User: My target is the endoribonuclease YbeY from Streptococcus mutans serotype c.

Target sequence: MYIEMIDETNQVSEEIKNQTLDILEFAAQKTGKEDKEMAVTFVTNERSHELNLKYRDTNRPTDVISLEYKPESSLSFDEEDLADDPDLAEVLTEFDAYIGELFISVDKAREQAQEYGHSFEREMGFLAVHGFLHINGYDHYTPQEEKEMFSLQEEILDAYGLKR

Starting minibinder, 94 residues: SIKELLRKARKLAELSEFIVFKTKKEPVPNEELIKIIKELKETKVLLAAGMQFLADLIKKHPKYRWEIEHLYNEMEDLSGLFDYQIEEIKKGIQ

Co-folded model of the target and the binder:
Amino acid sequence: MYIEMIDETNQVSEEIKNQTLDILEFAAQKTGKEDKEMAVTFVTNERSHELNLKYRDTNRPTDVISLEYKPESSLSFDEEDLADDPDLAEVLTEFDAYIGELFISVDKAREQAQEYGHSFEREMGFLAVHGFLHINGYDHYTPQEEKEMFSLQEEILDAYGLKR
Amino acid sequence: SIKELLRKARKLAELSEFIVFKTKKEPVPNEELIKIIKELKETKVLLAAGMQFLADLIKKHPKYRWEIEHLYNEMEDLSGLFDYQIEEIKKGIQ
């Protein structure tokens, strides 16, 4: 998986950046997204507030903002068409590759880690996985969706020793 | 390539948005602002060329119009965002 990472806060250690990359690469492997691309930006609460207002019309900071690049991705491409036109193949490959971006509030993660009795590392890992699953169409609108999503989150976090 | 253009443009959009935010909080050296404005303008030229390429590709392959149009619309949105960011960054000069 290709992950563009930006730290606006200058407060995220290399260890946590590497953890985020490793967790998201593992999550991509578990969900069949190994050939996808995304971005992750670490932000302050003030910046999160601005972004949440801009993208969600919500006048408050939040812990993670997930921007899905393409809301529906079940379209199939005819391989004969791709073979006939290399320009089409390149464009449709790019259309399929980029899935979106995350904005993770470092400040909110610290607050929530303290409030919930988790390590900061565990909270940062949780927000990354949670945001990733939302980008990929996982949701918790129903009790069954909620169970499936949280079960997958726990499996990924357990693999990295970041369980509760 | 379209992939490289979109990667560059997405990254530039985020870096420029952070610069816009930062200019509202503290002075930023004029040289940094002028440099990013130049990069925004140059990348807009590339986005316009990419949009034309995608428009021509839609004519060849109307079956895939939705997929190609999705990338075209992203390039158009980035170009509009760059116009906004250029104007906001100019306010920070001095």

Where does the binder sit?

Expert: On a largely acidic surface. Its first helix crosses the target's strands and reaches the helix bearing Arg47, while its second and third helices meet the target's helix around Val91 and nearby loops. All structures and changes in binding here are computed, not measured.

User: The first round takes binder Leu57, which rests against target Asp87, Leu88 and Val91. Is binding diminished in the Leu57 to Phe variant?

Expert: Yes, predicted binding is greatly diminished. No reliable bound arrangement emerges, perhaps because the rigid ring fits poorly against that target helix.

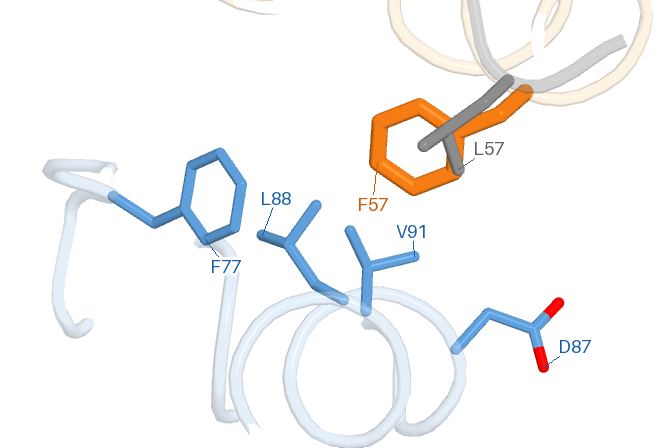
Binder Leu57 to Phe near target Asp87, Leu88 and Val91, with the old side chain gray, the new one orange and target residues blue. Each close-up shows one of several predicted models, with close polar atoms joined by dashes; the text goes by what most predictions agree on, which may be fewer bonds.

User: Binder Phe21, in the first helix, lies against target Glu46, Arg47 and Glu50. Does Phe21 to Asn improve or worsen binding?

Expert: It worsens predicted binding. Asn21 only grazes target Glu50, and the binder shifts, losing contacts near its own N-terminus. The ring's broad surface may help hold the helix in place.

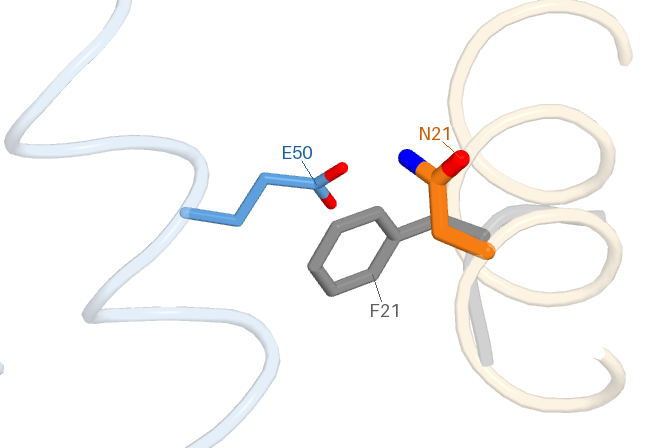
Binder Phe21 to Asn, with target Glu50.

User: Back at binder Leu57, beside target Leu88 and Val91, how would you characterise the impact of Leu57 to Ile on the bound state?

Expert: The modelled bound state is strongly destabilised, with no trustworthy placement. Isoleucine matches leucine in size, so its branching next to the backbone may be the difficulty.

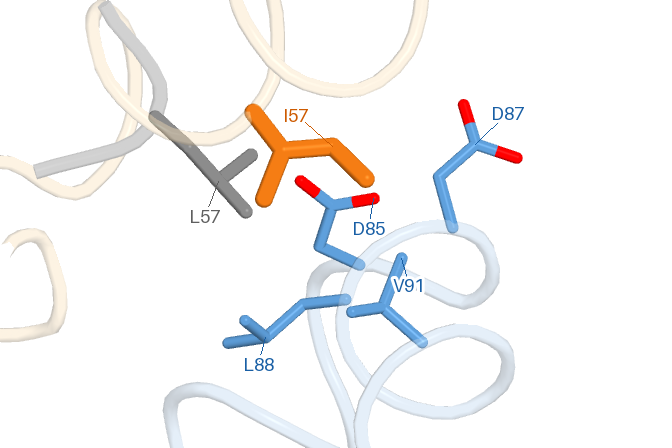
Binder Leu57 to Ile, with target Asp85, Asp87, Leu88 and Val91.

User: In the first helix, binder Arg7 touches target Tyr2 and forms a salt bridge with Glu37. Does Arg7 to Gln reduce affinity?

Expert: Yes, predicted affinity falls sharply. The complex becomes uncertain, plausibly because shorter, neutral glutamine cannot supply that salt bridge.

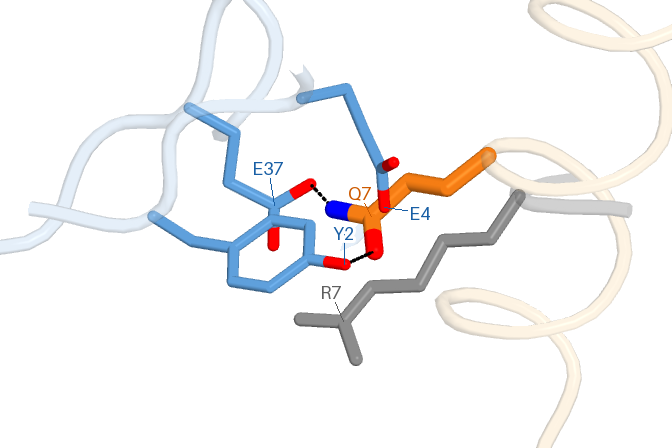
Binder Arg7 to Gln, with target Tyr2, Glu4 and Glu37.

User: Binder Glu67, in the third helix, nestles among target Leu75, Phe77, Leu92 and Phe95. Would Glu67 to Trp be expected to raise or lower binding?

Expert: Lower it, most likely by a lot. No convincing pose results. The surroundings are hydrophobic, but tryptophan may be too bulky for them.

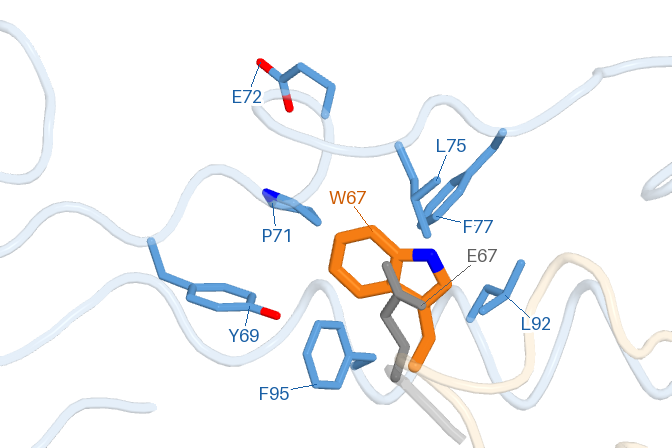
Binder Glu67 to Trp, with target Leu75, Phe77, Leu92 and Phe95.

User: Binder Phe21 to Glu replaces the ring covering target Glu46, Arg47 and Glu50. Where does it stand relative to the incumbent, the best design so far?

Expert: Far behind in predicted binding, so the starting design remains the incumbent. There is no dependable pose to inspect, but repulsion from the two target glutamates could compound the loss of the ring.

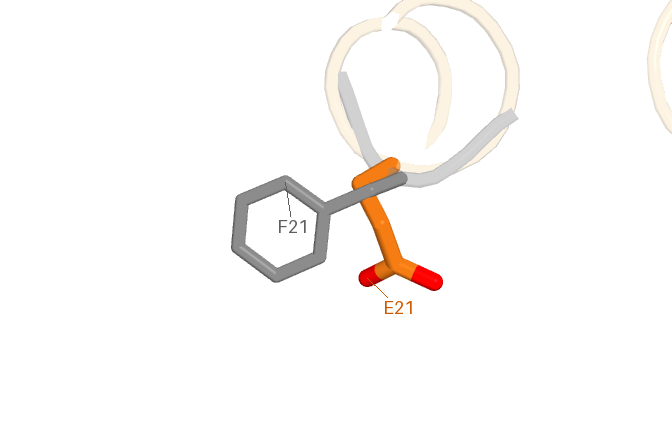
Binder Phe21 to Glu, with no target residue near enough to draw.

User: Binder Lys3, early in the first helix, pairs with target Glu37 and touches Glu94. Is binding diminished in the Lys3 to Arg variant?

Expert: No, it is predicted to be greatly enhanced, and this becomes the incumbent. Arg3 bridges to both glutamates, which its broad charged tip may make easier. Contacts also change around the binder's third helix, so the cause may not be purely local.

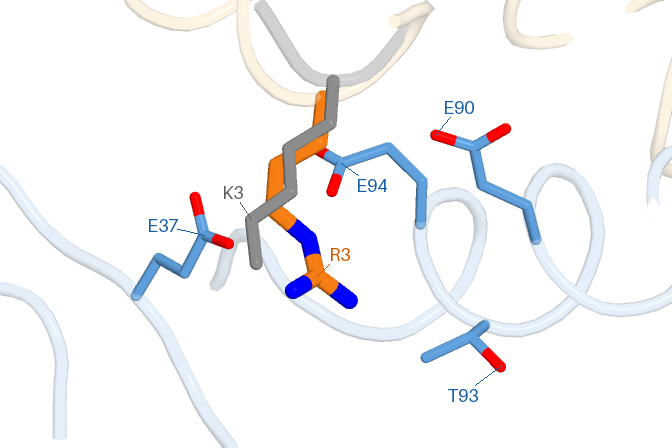
Binder Lys3 to Arg, with target Glu37 and Glu94.

User: Binder Glu17, on the first helix, now only brushes target Arg47 and Lys54. Does Glu17 to Asp improve or worsen binding?

Expert: It slightly improves predicted binding and is carried forward. Asp17 forms salt bridges with both residues. The shorter side chain seems to place its charge better, though target Glu50 is close enough to repel it.

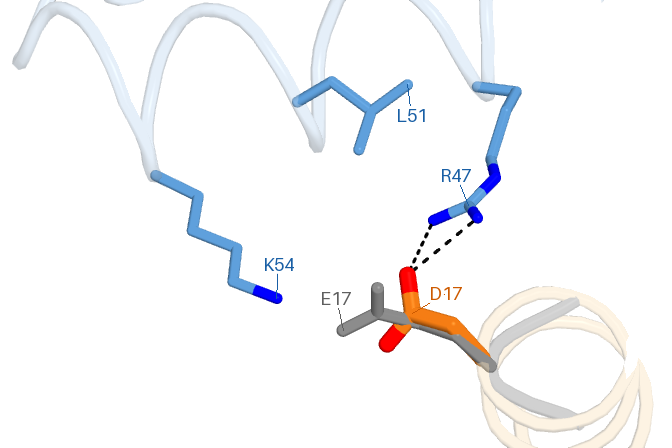
Binder Glu17 to Asp, with target Arg47, Leu51 and Lys54.

User: Binder Glu67 currently contacts target Phe77, Leu92 and Phe95. What does Glu67 to Gln do to the bound state?

Expert: The computed bound state is essentially unaltered, and Glu67 stays. Glutamine keeps the contacts with target Leu92 and Phe95, suggesting that size matters more here than negative charge.

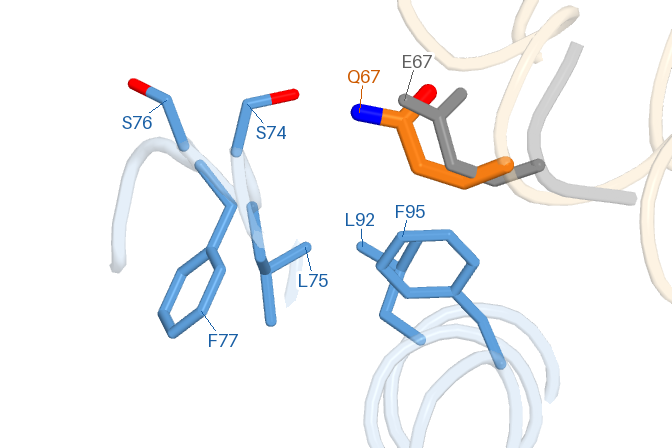
Binder Glu67 to Gln, with target Phe77, Leu92 and Phe95.

User: Next door, binder Trp66 leans on target Pro71, Ser73 and Phe95. Does Trp66 to Lys reduce affinity?

Expert: No, predicted affinity seems to rise slightly, and the substitution is kept. Lys66 scarcely reaches target Glu72, so direct contacts do not explain the gain. A positive charge may simply suit this acidic target.

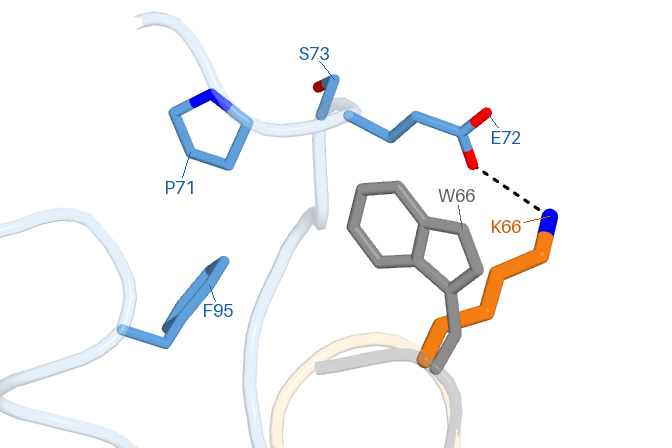
Binder Trp66 to Lys, with target Pro71, Glu72, Ser73 and Phe95.

User: Midway along the first helix, binder Glu14 lies on target Ile6 and Phe103, close to Glu101. Would Glu14 to Arg be expected to raise or lower binding?

Expert: Raise it slightly, most likely, and it joins the incumbent. Arg14 keeps that packing, forms a salt bridge with target Glu101 and hydrogen-bonds to target Tyr55. Turning repulsion into attraction probably helps.

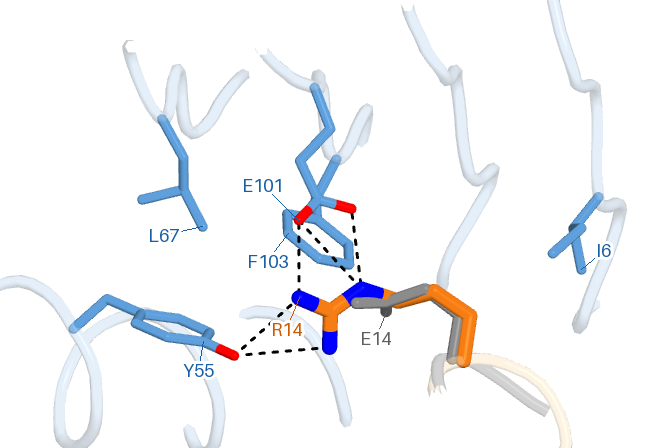
Binder Glu14 to Arg, with target Ile6, Tyr55, Glu101 and Phe103.

User: Binder Leu71, in the third helix, meets target Val91, Glu94 and Phe95. Where does Leu71 to Val stand against the incumbent?

Expert: About level in predicted binding, so Leu71 stays. Valine loses the contact with target Phe95, but gains elsewhere may compensate, including a salt bridge from binder Arg10 to target Glu94.

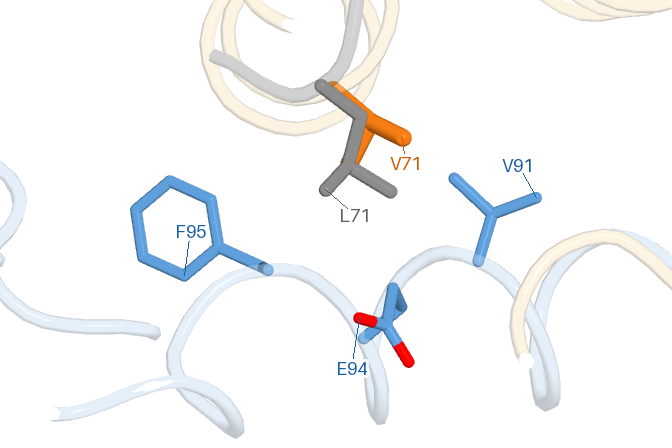
Binder Leu71 to Val, with target Val91, Glu94 and Phe95.

User: This round revisits binder Arg3, which bridges target Glu37 and Glu94. Is binding diminished by Arg3 to Lys?

Expert: No, it is predicted to be about the same, and Arg3 is retained. Lysine loses both bridges, while binder Arg10 picks up one with target Glu94. Arginine's large earlier advantage therefore seems to depend on the rest of the design.

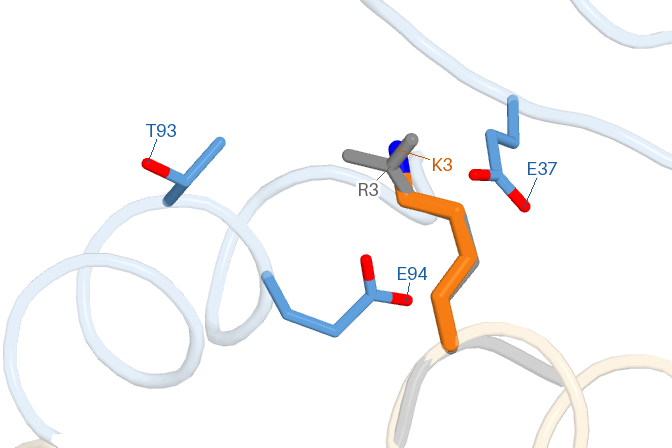
Binder Arg3 to Lys, with target Glu37, Thr93 and Glu94.

User: With binder Glu67 against target Phe77, Leu92 and Phe95, does Glu67 to Arg improve or worsen binding?

Expert: It worsens modelled binding and is dropped. Arg67 reaches target Leu75 and hydrogen-bonds to the backbone of Ser76, but leaves Phe77. Together with tryptophan and glutamine, this suggests a space suited to a medium-sized side chain.

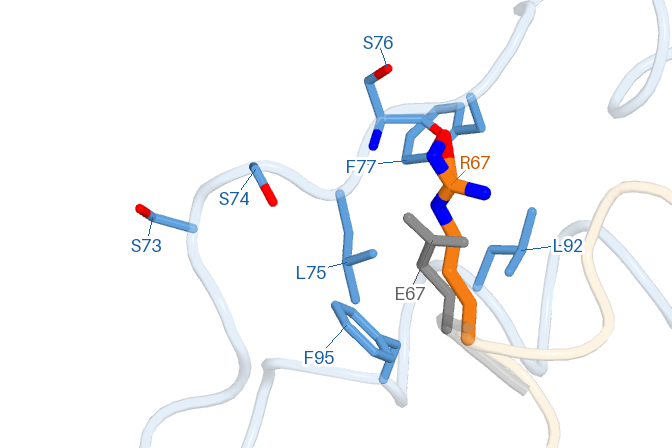
Binder Glu67 to Arg, with target Leu75, Ser76, Phe77, Leu92 and Phe95.

User: In the second helix, binder Leu57 still touches target Asp87, Leu88 and Val91. How does Leu57 to Arg affect the bound state?

Expert: Its predicted stability is about unaltered, so Leu57 stays. Arg57 trades the contacts with target Leu88 and Val91 for a salt bridge to Asp85. A flexible, charged side chain may have an alternative that phenylalanine and isoleucine lack, although those were tried in the starting design.

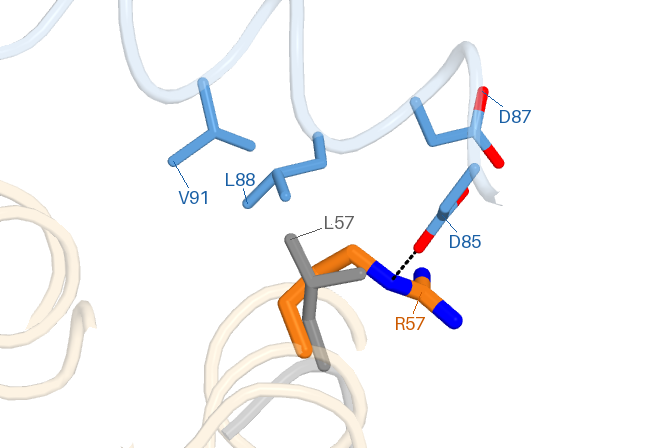
Binder Leu57 to Arg, with target Asp85, Asp87, Leu88 and Val91.

User: Binder Phe18, in the first helix, rests on target Glu8. Does Phe18 to Glu reduce affinity?

Expert: Yes, predicted affinity decreases, and the incumbent stands. Glu18 still touches target Glu8, but the like charges probably repel. Binder Arg14 also rearranges, losing its hydrogen bond to target Tyr55 and its packing against Glu101 and Phe103.

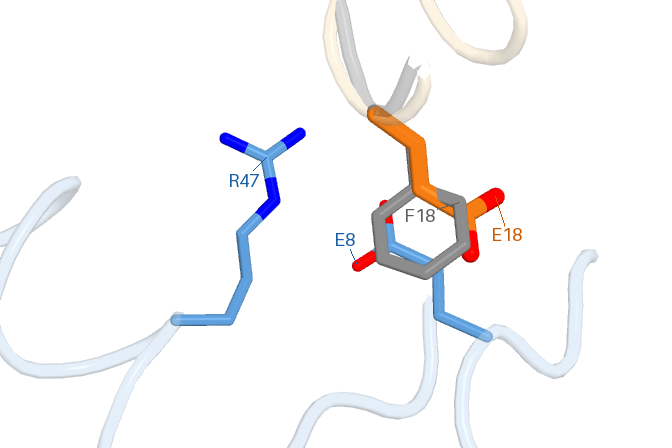
Binder Phe18 to Glu, with target Glu8 and Arg47.

User: At that same contact with target Glu8, would binder Phe18 to Ile be expected to raise or lower binding?

Expert: Lower it, most likely, so Phe18 stays. Isoleucine keeps the contact without adding charge, yet binder Arg14 rearranges in the same way. Repulsion alone cannot explain both rounds; the ring may help position that arginine.

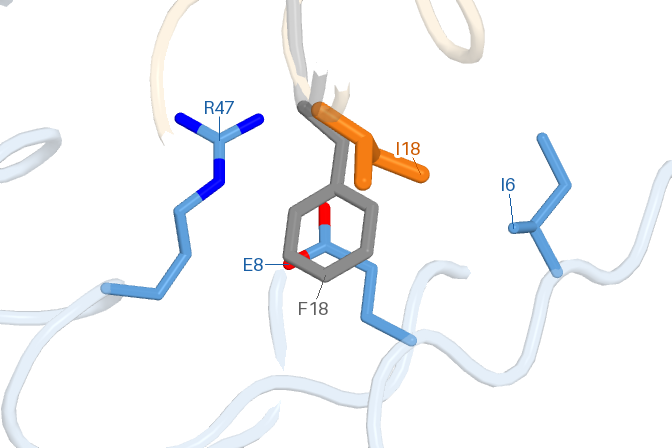
Binder Phe18 to Ile, with target Ile6, Glu8 and Arg47.

User: Which design ranks best overall?

Expert: The one carrying Lys3 to Arg, Glu14 to Arg, Glu17 to Asp and Trp66 to Lys, which is predicted to bind far better than the start.

Its sequence: SIRELLRKARKLARLSDFIVFKTKKEPVPNEELIKIIKELKETKVLLAAGMQFLADLIKKHPKYRKEIEHLYNEMEDLSGLFDYQIEEIKKGIQ

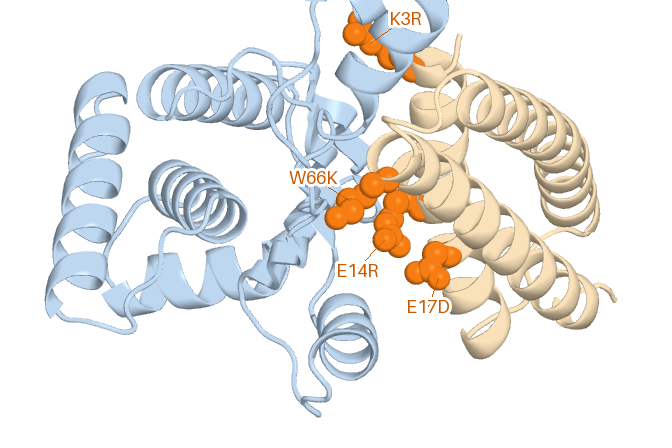
The whole final complex, with the target pale blue, the binder pale orange and side chains that differ from the start as orange spheres.

User: What does this target want from a binder?

Expert: Along the binder's first helix, the predictions favor charges matched to their neighbours: Arg7 for target Glu37, Arg14 for target Glu101, and Asp17 for target Arg47 and Lys54. Arginine suits binder position 3, though lysine does about as well once the other substitutions are present. Phenylalanine is preferred at 18 and 21, even against charged target residues.

On the other helices, they favor a good fit around target Leu88, Val91, Leu92 and Phe95. That means leucine or arginine at binder position 57, glutamate or glutamine at 67, and leucine or valine at 71, with lysine slightly ahead of tryptophan at 66. Binder His61, Lys63 and Tyr64 also engage this region, but go untested.

The predictions argue against neutralising binder Arg7, removing the rings at 18 and 21, placing phenylalanine or isoleucine at 57, or crowding 67 with a large side chain.